# Designing an antibody Fv against a Halomonas plasmid-related protein

Target, the Halomonas plasmid-related protein: MKDTKLSLEESLLNKYGPLLTMPQLADLLHRSPDGLRIALQSRQPYTEEINKAKLKIGRRVYFRASQIAELLNSDRLCGDRG

Starting Fv, numbered sequentially along each chain: VH: DVQLQESGPSLVKPSQTLSLTCSVTGDSITGFFGSWIRKFPGNRLEYMGYVFLDDYAYYNPSLKSRISITRDTSKNQYYLDLNSVTTEDTATYYCANGETLYWGQGTLVTVSA VL: DIVLTQSPATLSVTPGNSVSLSCRASQSVLDELHWYQQKSHESPRLLIKAASTLESGIPSRFSGSGSGTDFTLSINSVETEDFGMYFCQQNFFQPPTFGGGTKLEIK

Computed backbone of the complex, before any changes:
């Protein structure tokens, strides 16, 4: 019997790794990749919090899994659960 | 043209640490994922893990207590350390650069008493 | 882990004919499925990334299709240089995983 409950951060690390791509973040948030990409261009409170986790290397965009887990745990994504 | 070359011992005894170096020429590794993959006898491939920037690494859970992947951007090299090897770790080891894999030449490592 | 099942294990073909190689994922990986070729005594080479995007320098007789769980690599008019092993790989879920391979050999 597995009796250890993983933290949200550990679960994200196991499923996607320490850096999430846009499609992976979309999968986590139950959105299409294109839908999420468009939403993150807006200046809504929840998108601004998600964009703080963004890491951009040239044209490549990632989101730090630890920061996404923190936002989800803190409920800073008020009213937008996906 | 970017080229990757693995180097290190071809023979390692059980219980020792396998240490390999990947030398990259033709471009800087700074902004790229550096990966290690191994191919077992019988053509089975296993992704071992990556390092990206100085702060991010991922290790396959099947190896997590035994594996370390690091890099030195000043030498433009990636490194693999695999502890406590057994004969089941005999494989051809490849480094790779990038999100999709651009593979090195490969080096056969045999673990034998 | 995501299991990638490649079929057939071996595919015998006369040069000039066309073939299709199958890769099926145990769950959806969207389009994050990549194809590699490994000839004898060589390291793997990227052919197709993201299900259908042909890598620069790869002959146009190679193409990829599919999404979700079912993917196909097609080779139109196989040439003698195409014989070897073909692997699919997913990197949407960790750990990244590879298929067992399809050996393309001369009939």

All structures and binding outcomes here are computed predictions, not measurements.

## Round 1: heavy-chain Y56W

Problem: Heavy-chain Y56, in CDR-H2, rests against target P18 and L19 and hydrogen-bonds to R64. How does tryptophan compare?

Solution: It scores below the starting design, which remains the best design so far. W56 touches all three residues but makes no hydrogen bond, suggesting that tyrosine's hydroxyl matters.

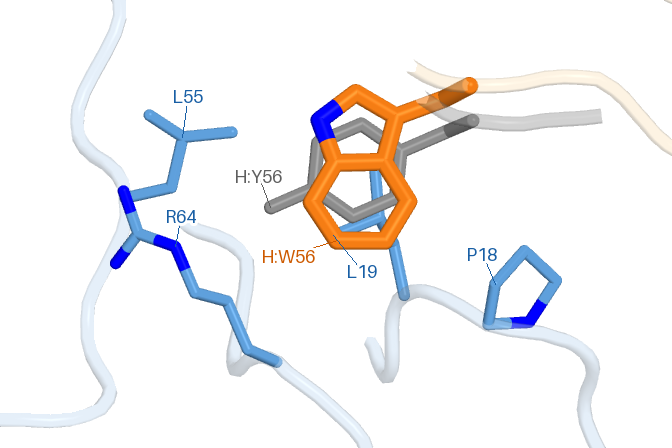
Heavy-chain Y56W near target P18, L19, L55 and R64, with the old side chain gray, the new one orange and target residues blue. Each close-up shows one of several predicted models, with close polar atoms joined by dashes; a bond that most other predictions lack is treated as absent in the text.

## Round 2: heavy-chain Y58F

Problem: Heavy-chain Y58, in CDR-H2, only grazes target L13 and P18. What happens without its hydroxyl?

Solution: The variant is much less likely to bind, by the model, and is dropped. No reliable pose emerges, and such faint contacts do not explain the loss.

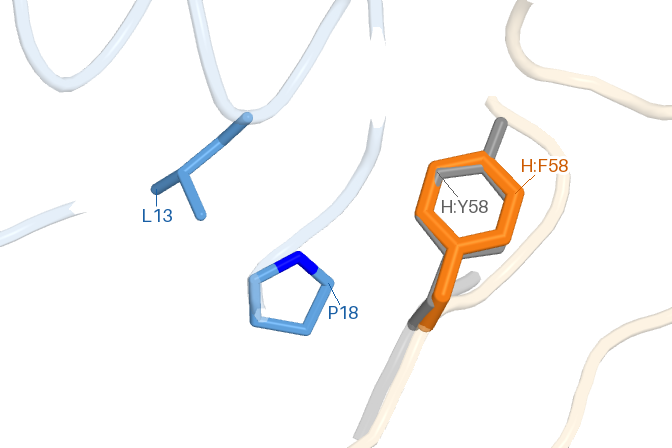
Heavy-chain Y58F near target L13 and P18.

## Round 3: light-chain F93I

Problem: Light-chain F93, in CDR-L3, lies against target K15 and Y16. What does isoleucine do here?

Solution: It scores far below the start. I93 reaches only K15, and the pose shifts, drawing heavy-chain F33 and F52 from target Y62 to P18. An aromatic ring beside target Y16 probably helps orient the binder.

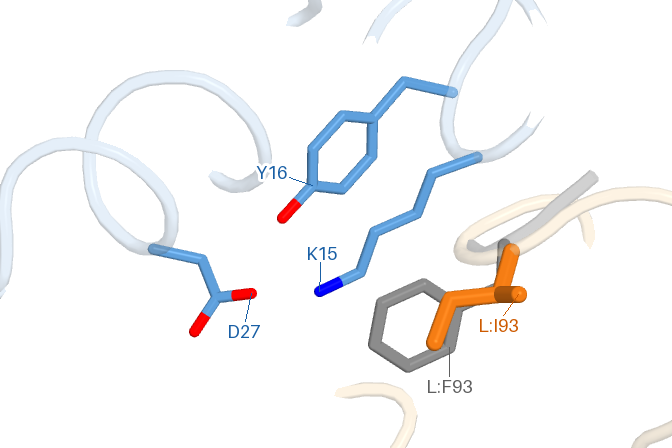
Light-chain F93I near target K15, Y16 and D27.

## Round 4: heavy-chain F33L

Problem: Heavy-chain F33, in CDR-H1, packs against target Y62. How does leucine fare?

Solution: A weaker binder is expected, so F33 stays. L33 scarcely reaches Y62, probably because it lacks the ring's broad face.

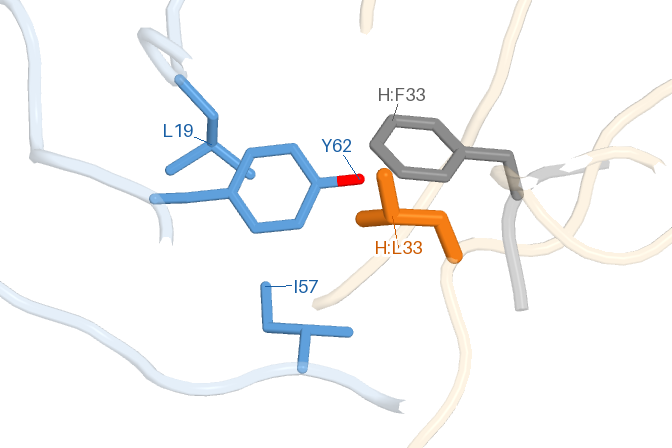
Heavy-chain F33L near target L19, I57 and Y62.

## Round 5: heavy-chain E99L

Problem: Heavy-chain E99, in CDR-H3, both packs against and hydrogen-bonds to target Y62. What follows from a nonpolar replacement?

Solution: The mutation scores far below the start and leaves no dependable pose. Leucine cannot hydrogen-bond through its side chain, so Y62 likely loses a polar partner.

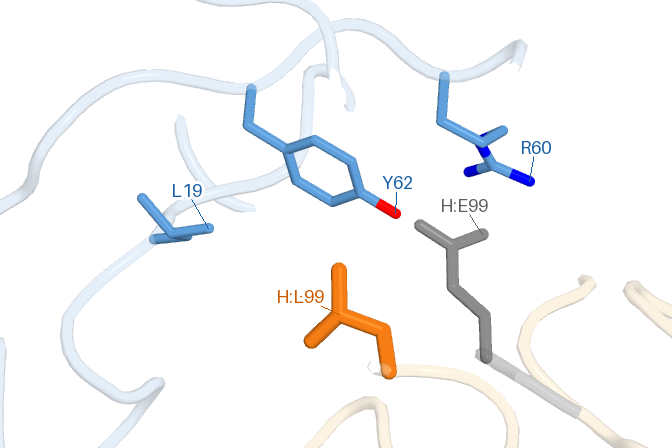
Heavy-chain E99L near target L19, R60 and Y62.

## Round 6: heavy-chain L53E / light-chain F93R

Problem: Heavy-chain L53, in CDR-H2, contacts target I57, while light-chain F93 contacts target K15 and Y16. What if both become charged?

Solution: The pair is expected to bind far more weakly and is discarded. In a different pose, E53 brushes target R60 and R93 hydrogen-bonds to the backbone of target H30. Losing either nonpolar contact could be responsible.

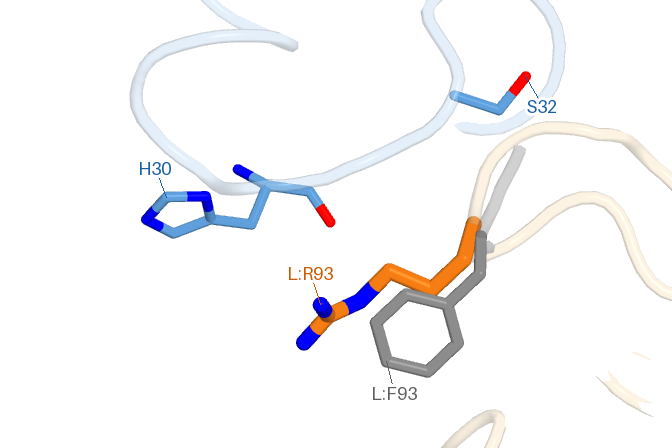
Light-chain F93R near target H30 and S32, with the earlier binder overlaid on the variant's pose.

## Round 7: heavy-chain L53R

Problem: Heavy-chain L53 sits against target I57. How does arginine alone compare?

Solution: By the model, binding becomes much less likely, and no trustworthy pose is found. A charge probably suits the hydrophobic I57 poorly, which also fits round 6.

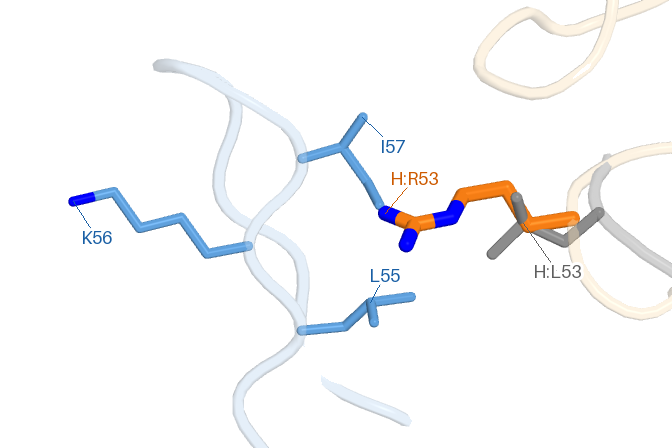
Heavy-chain L53R, overlaid on the earlier pose, near target L55, K56 and I57.

## Round 8: heavy-chain Y56F / light-chain F93N

Problem: Heavy-chain Y56 engages target P18, L19 and R64; light-chain F93 engages target K15 and Y16. What do phenylalanine and asparagine do together?

Solution: They score far below the start, with no settled pose. One removes a hydroxyl and the other a ring, and their effects cannot be separated.

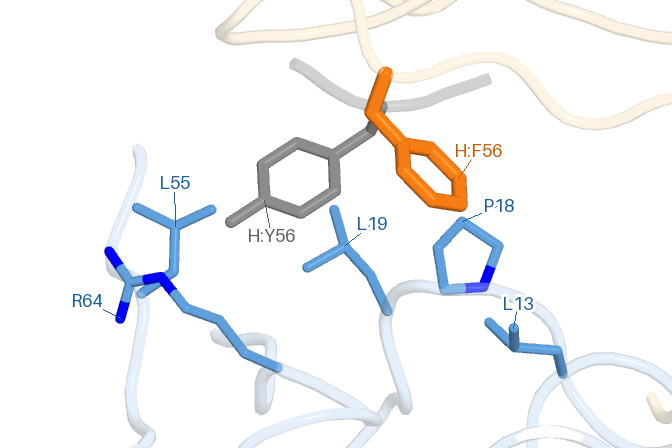
Heavy-chain Y56F, overlaid on the earlier pose, near target L13, P18, L19, L55 and R64.

## Round 9: heavy-chain Y50L

Problem: Heavy-chain Y50, in CDR-H2, leans on target P18. What does leucine change?

Solution: Predicted binding is far weaker, so Y50 stays. L50 hardly meets P18. Some contacts form elsewhere, but heavy-chain F52 loses target Y62, and heavy-chain Y56 loses target L19 and R64. Aromatic rings pack well on proline, and this one may also position its neighbors.

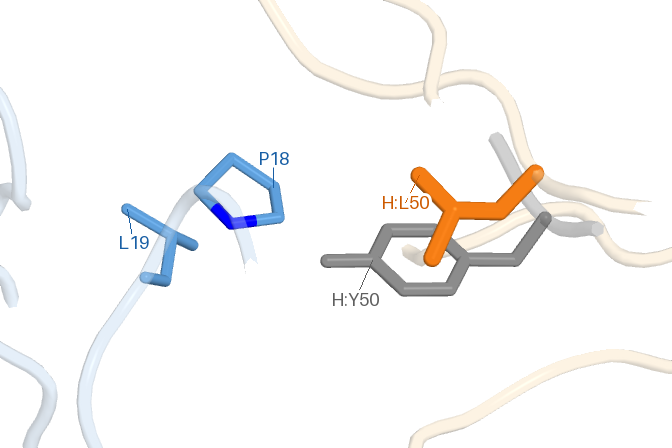
Heavy-chain Y50L near target P18 and L19.

## Round 10: light-chain F92L

Problem: Light-chain F92, in CDR-L3, contacts target P23, Q24 and D27, with a backbone hydrogen bond to Q24. How does leucine compare?

Solution: The variant scores above the start and becomes the best design so far. L92 keeps all those contacts. In addition, heavy-chain F32 now meets target R60, light-chain E32 meets target P23, and light-chain F93 meets target D27. The smaller side chain may let the binder settle closer.

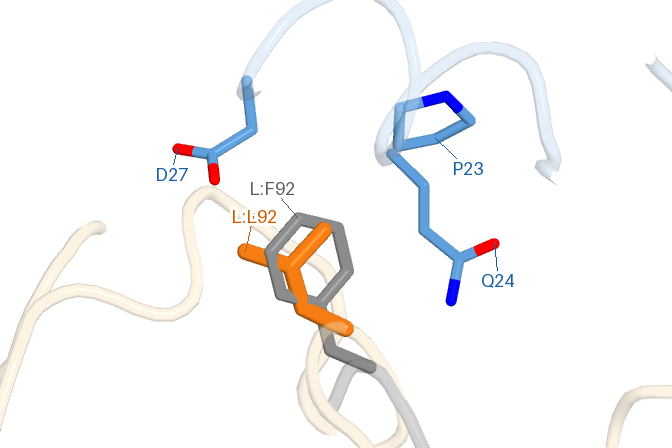
Light-chain F92L near target P23, Q24 and D27.

## Round 11: heavy-chain G31Y / light-chain L30P

Problem: Heavy-chain G31, in CDR-H1, hydrogen-bonds through its backbone to target R60. Light-chain L30, in CDR-L1, skims target P23, D27 and P33. What happens when both change?

Solution: The pair scores far below the best design so far. Y31 contacts target I57 in place of the R60 bond, and P30 holds no consistent contact. Either mutation could disturb its loop.

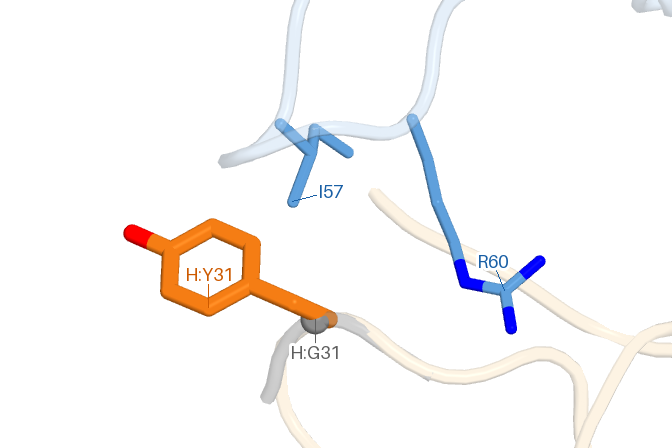
Heavy-chain G31Y near target I57 and R60.

## Round 12: heavy-chain G31N

Problem: Heavy-chain G31 offers its backbone to target R60. How does asparagine fare?

Solution: It is expected to be a weaker binder and is not kept. N31 only grazes target I57 and G58, without the R60 bond. Heavy-chain F32 also loses R60, although heavy-chain E99 gains it. Glycine may allow a closer backbone approach.

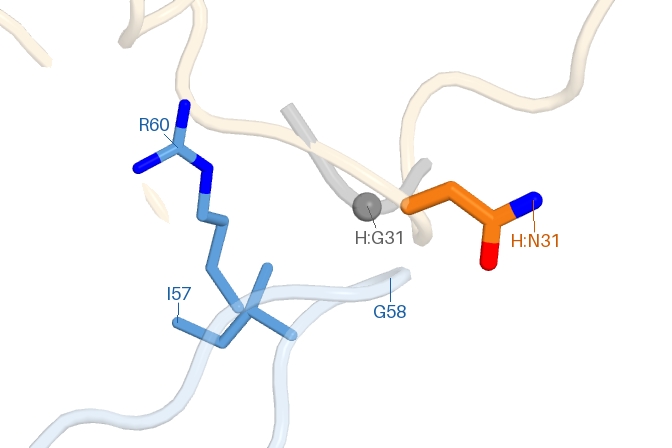
Heavy-chain G31N near target I57, G58 and R60.

## Round 13: heavy-chain Y56K / light-chain L92R

Problem: Heavy-chain Y56 covers target P18 and L19, and light-chain L92 covers target P23, Q24 and D27. What do two positive charges do?

Solution: The model finds binding much less likely than for the best design so far and gives no reliable pose. Both sites plausibly prefer uncharged packing, but neither mutation can be singled out.

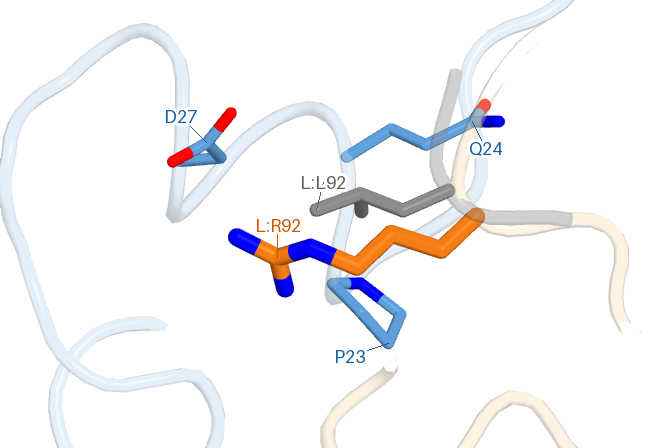
Light-chain L92R near target P23, Q24 and D27.

## Round 14: light-chain E32I

Problem: Light-chain E32, in CDR-L1, touches target P23. How does isoleucine compare?

Solution: It scores far below the best design so far. I32 still touches P23, while heavy-chain F52 loses target Y62. The local contacts offer no clear explanation.

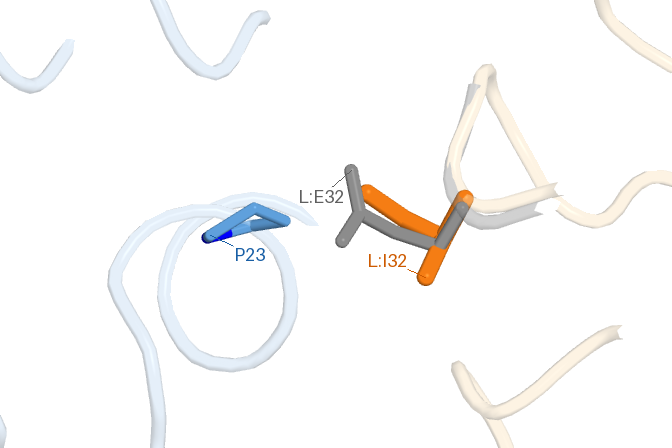
Light-chain E32I near target P23.

## Round 15: light-chain L92E

Problem: Light-chain L92 fits against target P23, Q24 and D27. What does glutamate do here?

Solution: A much weaker binder is expected, so L92 stays. No convincing pose forms. Glutamate may be repelled by D27, and it gives up the nonpolar packing that leucine and phenylalanine provide.

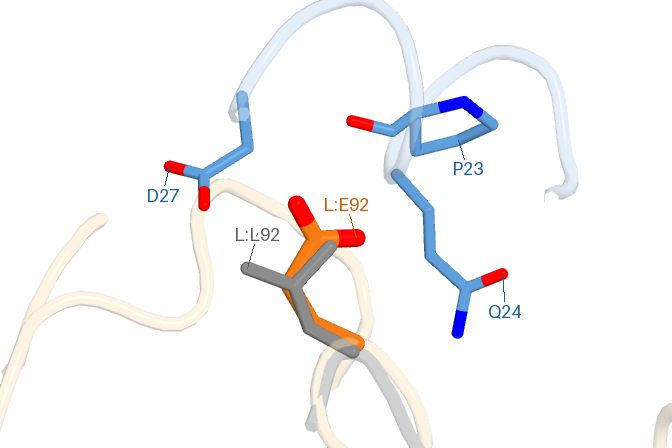
Light-chain L92E, overlaid on the earlier pose, near target P23, Q24 and D27.

## Round 16: heavy-chain E99Y / light-chain L30K

Problem: Heavy-chain E99 hydrogen-bonds to target Y62, and light-chain L30 lightly touches target P23, D27 and P33. How do tyrosine and lysine fare?

Solution: Together they score far below the best design so far, without a dependable pose. Losing glutamate would fit round 5, though the lysine may contribute.

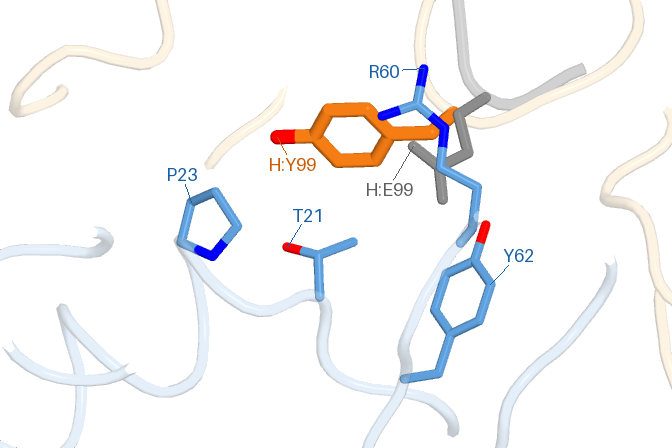
Heavy-chain E99Y near target T21, P23, R60 and Y62.

## Round 17: heavy-chain A57I / light-chain P96Y

Problem: Heavy-chain A57, in CDR-H2, just brushes target P18, and light-chain P96, in CDR-L3, has no consistent target contact. What happens when both grow?

Solution: The variant is expected to be a stronger binder and becomes the best design so far. I57 still only brushes P18, Y96 grazes target Q24, and light-chain Q94 stops packing against target K15. These contacts do not explain the gain, and neither mutation can take sole credit.

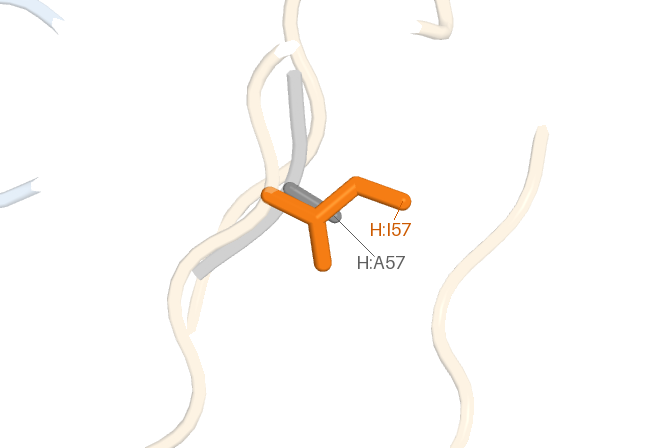
Heavy-chain A57I, with no target residue close enough to draw.

## Round 18: heavy-chain G31N

Problem: Heavy-chain G31 still makes its backbone hydrogen bond to target R60. How does asparagine fare in this background?

Solution: It scores about level with the best design so far and is not adopted. N31 now packs against target I57, which may offset the missing bond better than the faint contacts of round 12.

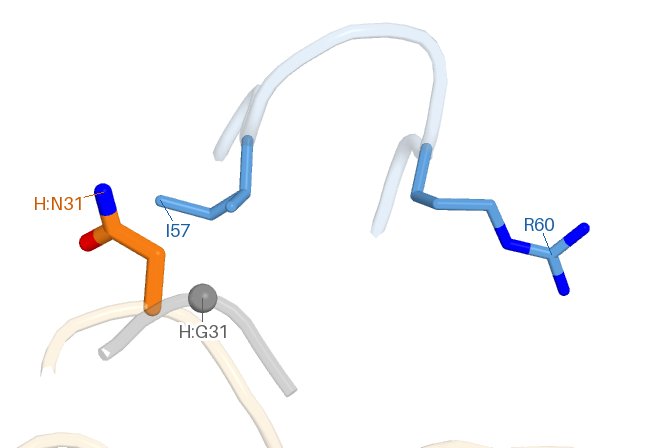
Heavy-chain G31N near target I57 and R60.

## The resulting design

The best design overall carries heavy-chain A57I and light-chain F92L/P96Y. It scores far above the start, and its interface is predicted with confidence.

Its sequence: VH: DVQLQESGPSLVKPSQTLSLTCSVTGDSITGFFGSWIRKFPGNRLEYMGYVFLDDYIYYNPSLKSRISITRDTSKNQYYLDLNSVTTEDTATYYCANGETLYWGQGTLVTVSA VL: DIVLTQSPATLSVTPGNSVSLSCRASQSVLDELHWYQQKSHESPRLLIKAASTLESGIPSRFSGSGSGTDFTLSINSVETEDFGMYFCQQNLFQPYTFGGGTKLEIK

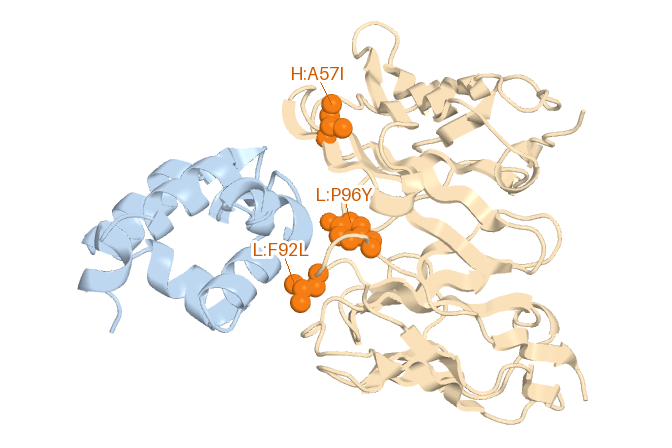
The final complex, with the target pale blue, the binder pale orange and side chains that differ from the start as orange spheres.

## What this target wants

On the heavy-chain side, the predictions favor aromatic rings at 33, 50, 52 and 56 over target P18, L19 and Y62. They also favor specific hydrogen bonds: heavy-chain Y56 to target R64, E99 to target Y62, and the G31 backbone to target R60, which heavy-chain F32 also packs against. The G31 bond appears replaceable in the final background.

On the light-chain side, they favor leucine at 92 against target P23, Q24 and D27, phenylalanine at 93 against target K15, Y16 and D27, and glutamate at 32 beside target P23. Light-chain Q94, never varied, pairs its backbone with that of target K15. Heavy-chain I57 and light-chain Y96 are favored as a pair.

The predictions disfavor charges at heavy-chain 53 and light-chain 92, and aliphatic replacements for the rings at heavy-chain 33 and 50 and light-chain 93. They also disfavor replacing heavy-chain Y56, E99 or Y58, the last despite its faint contacts.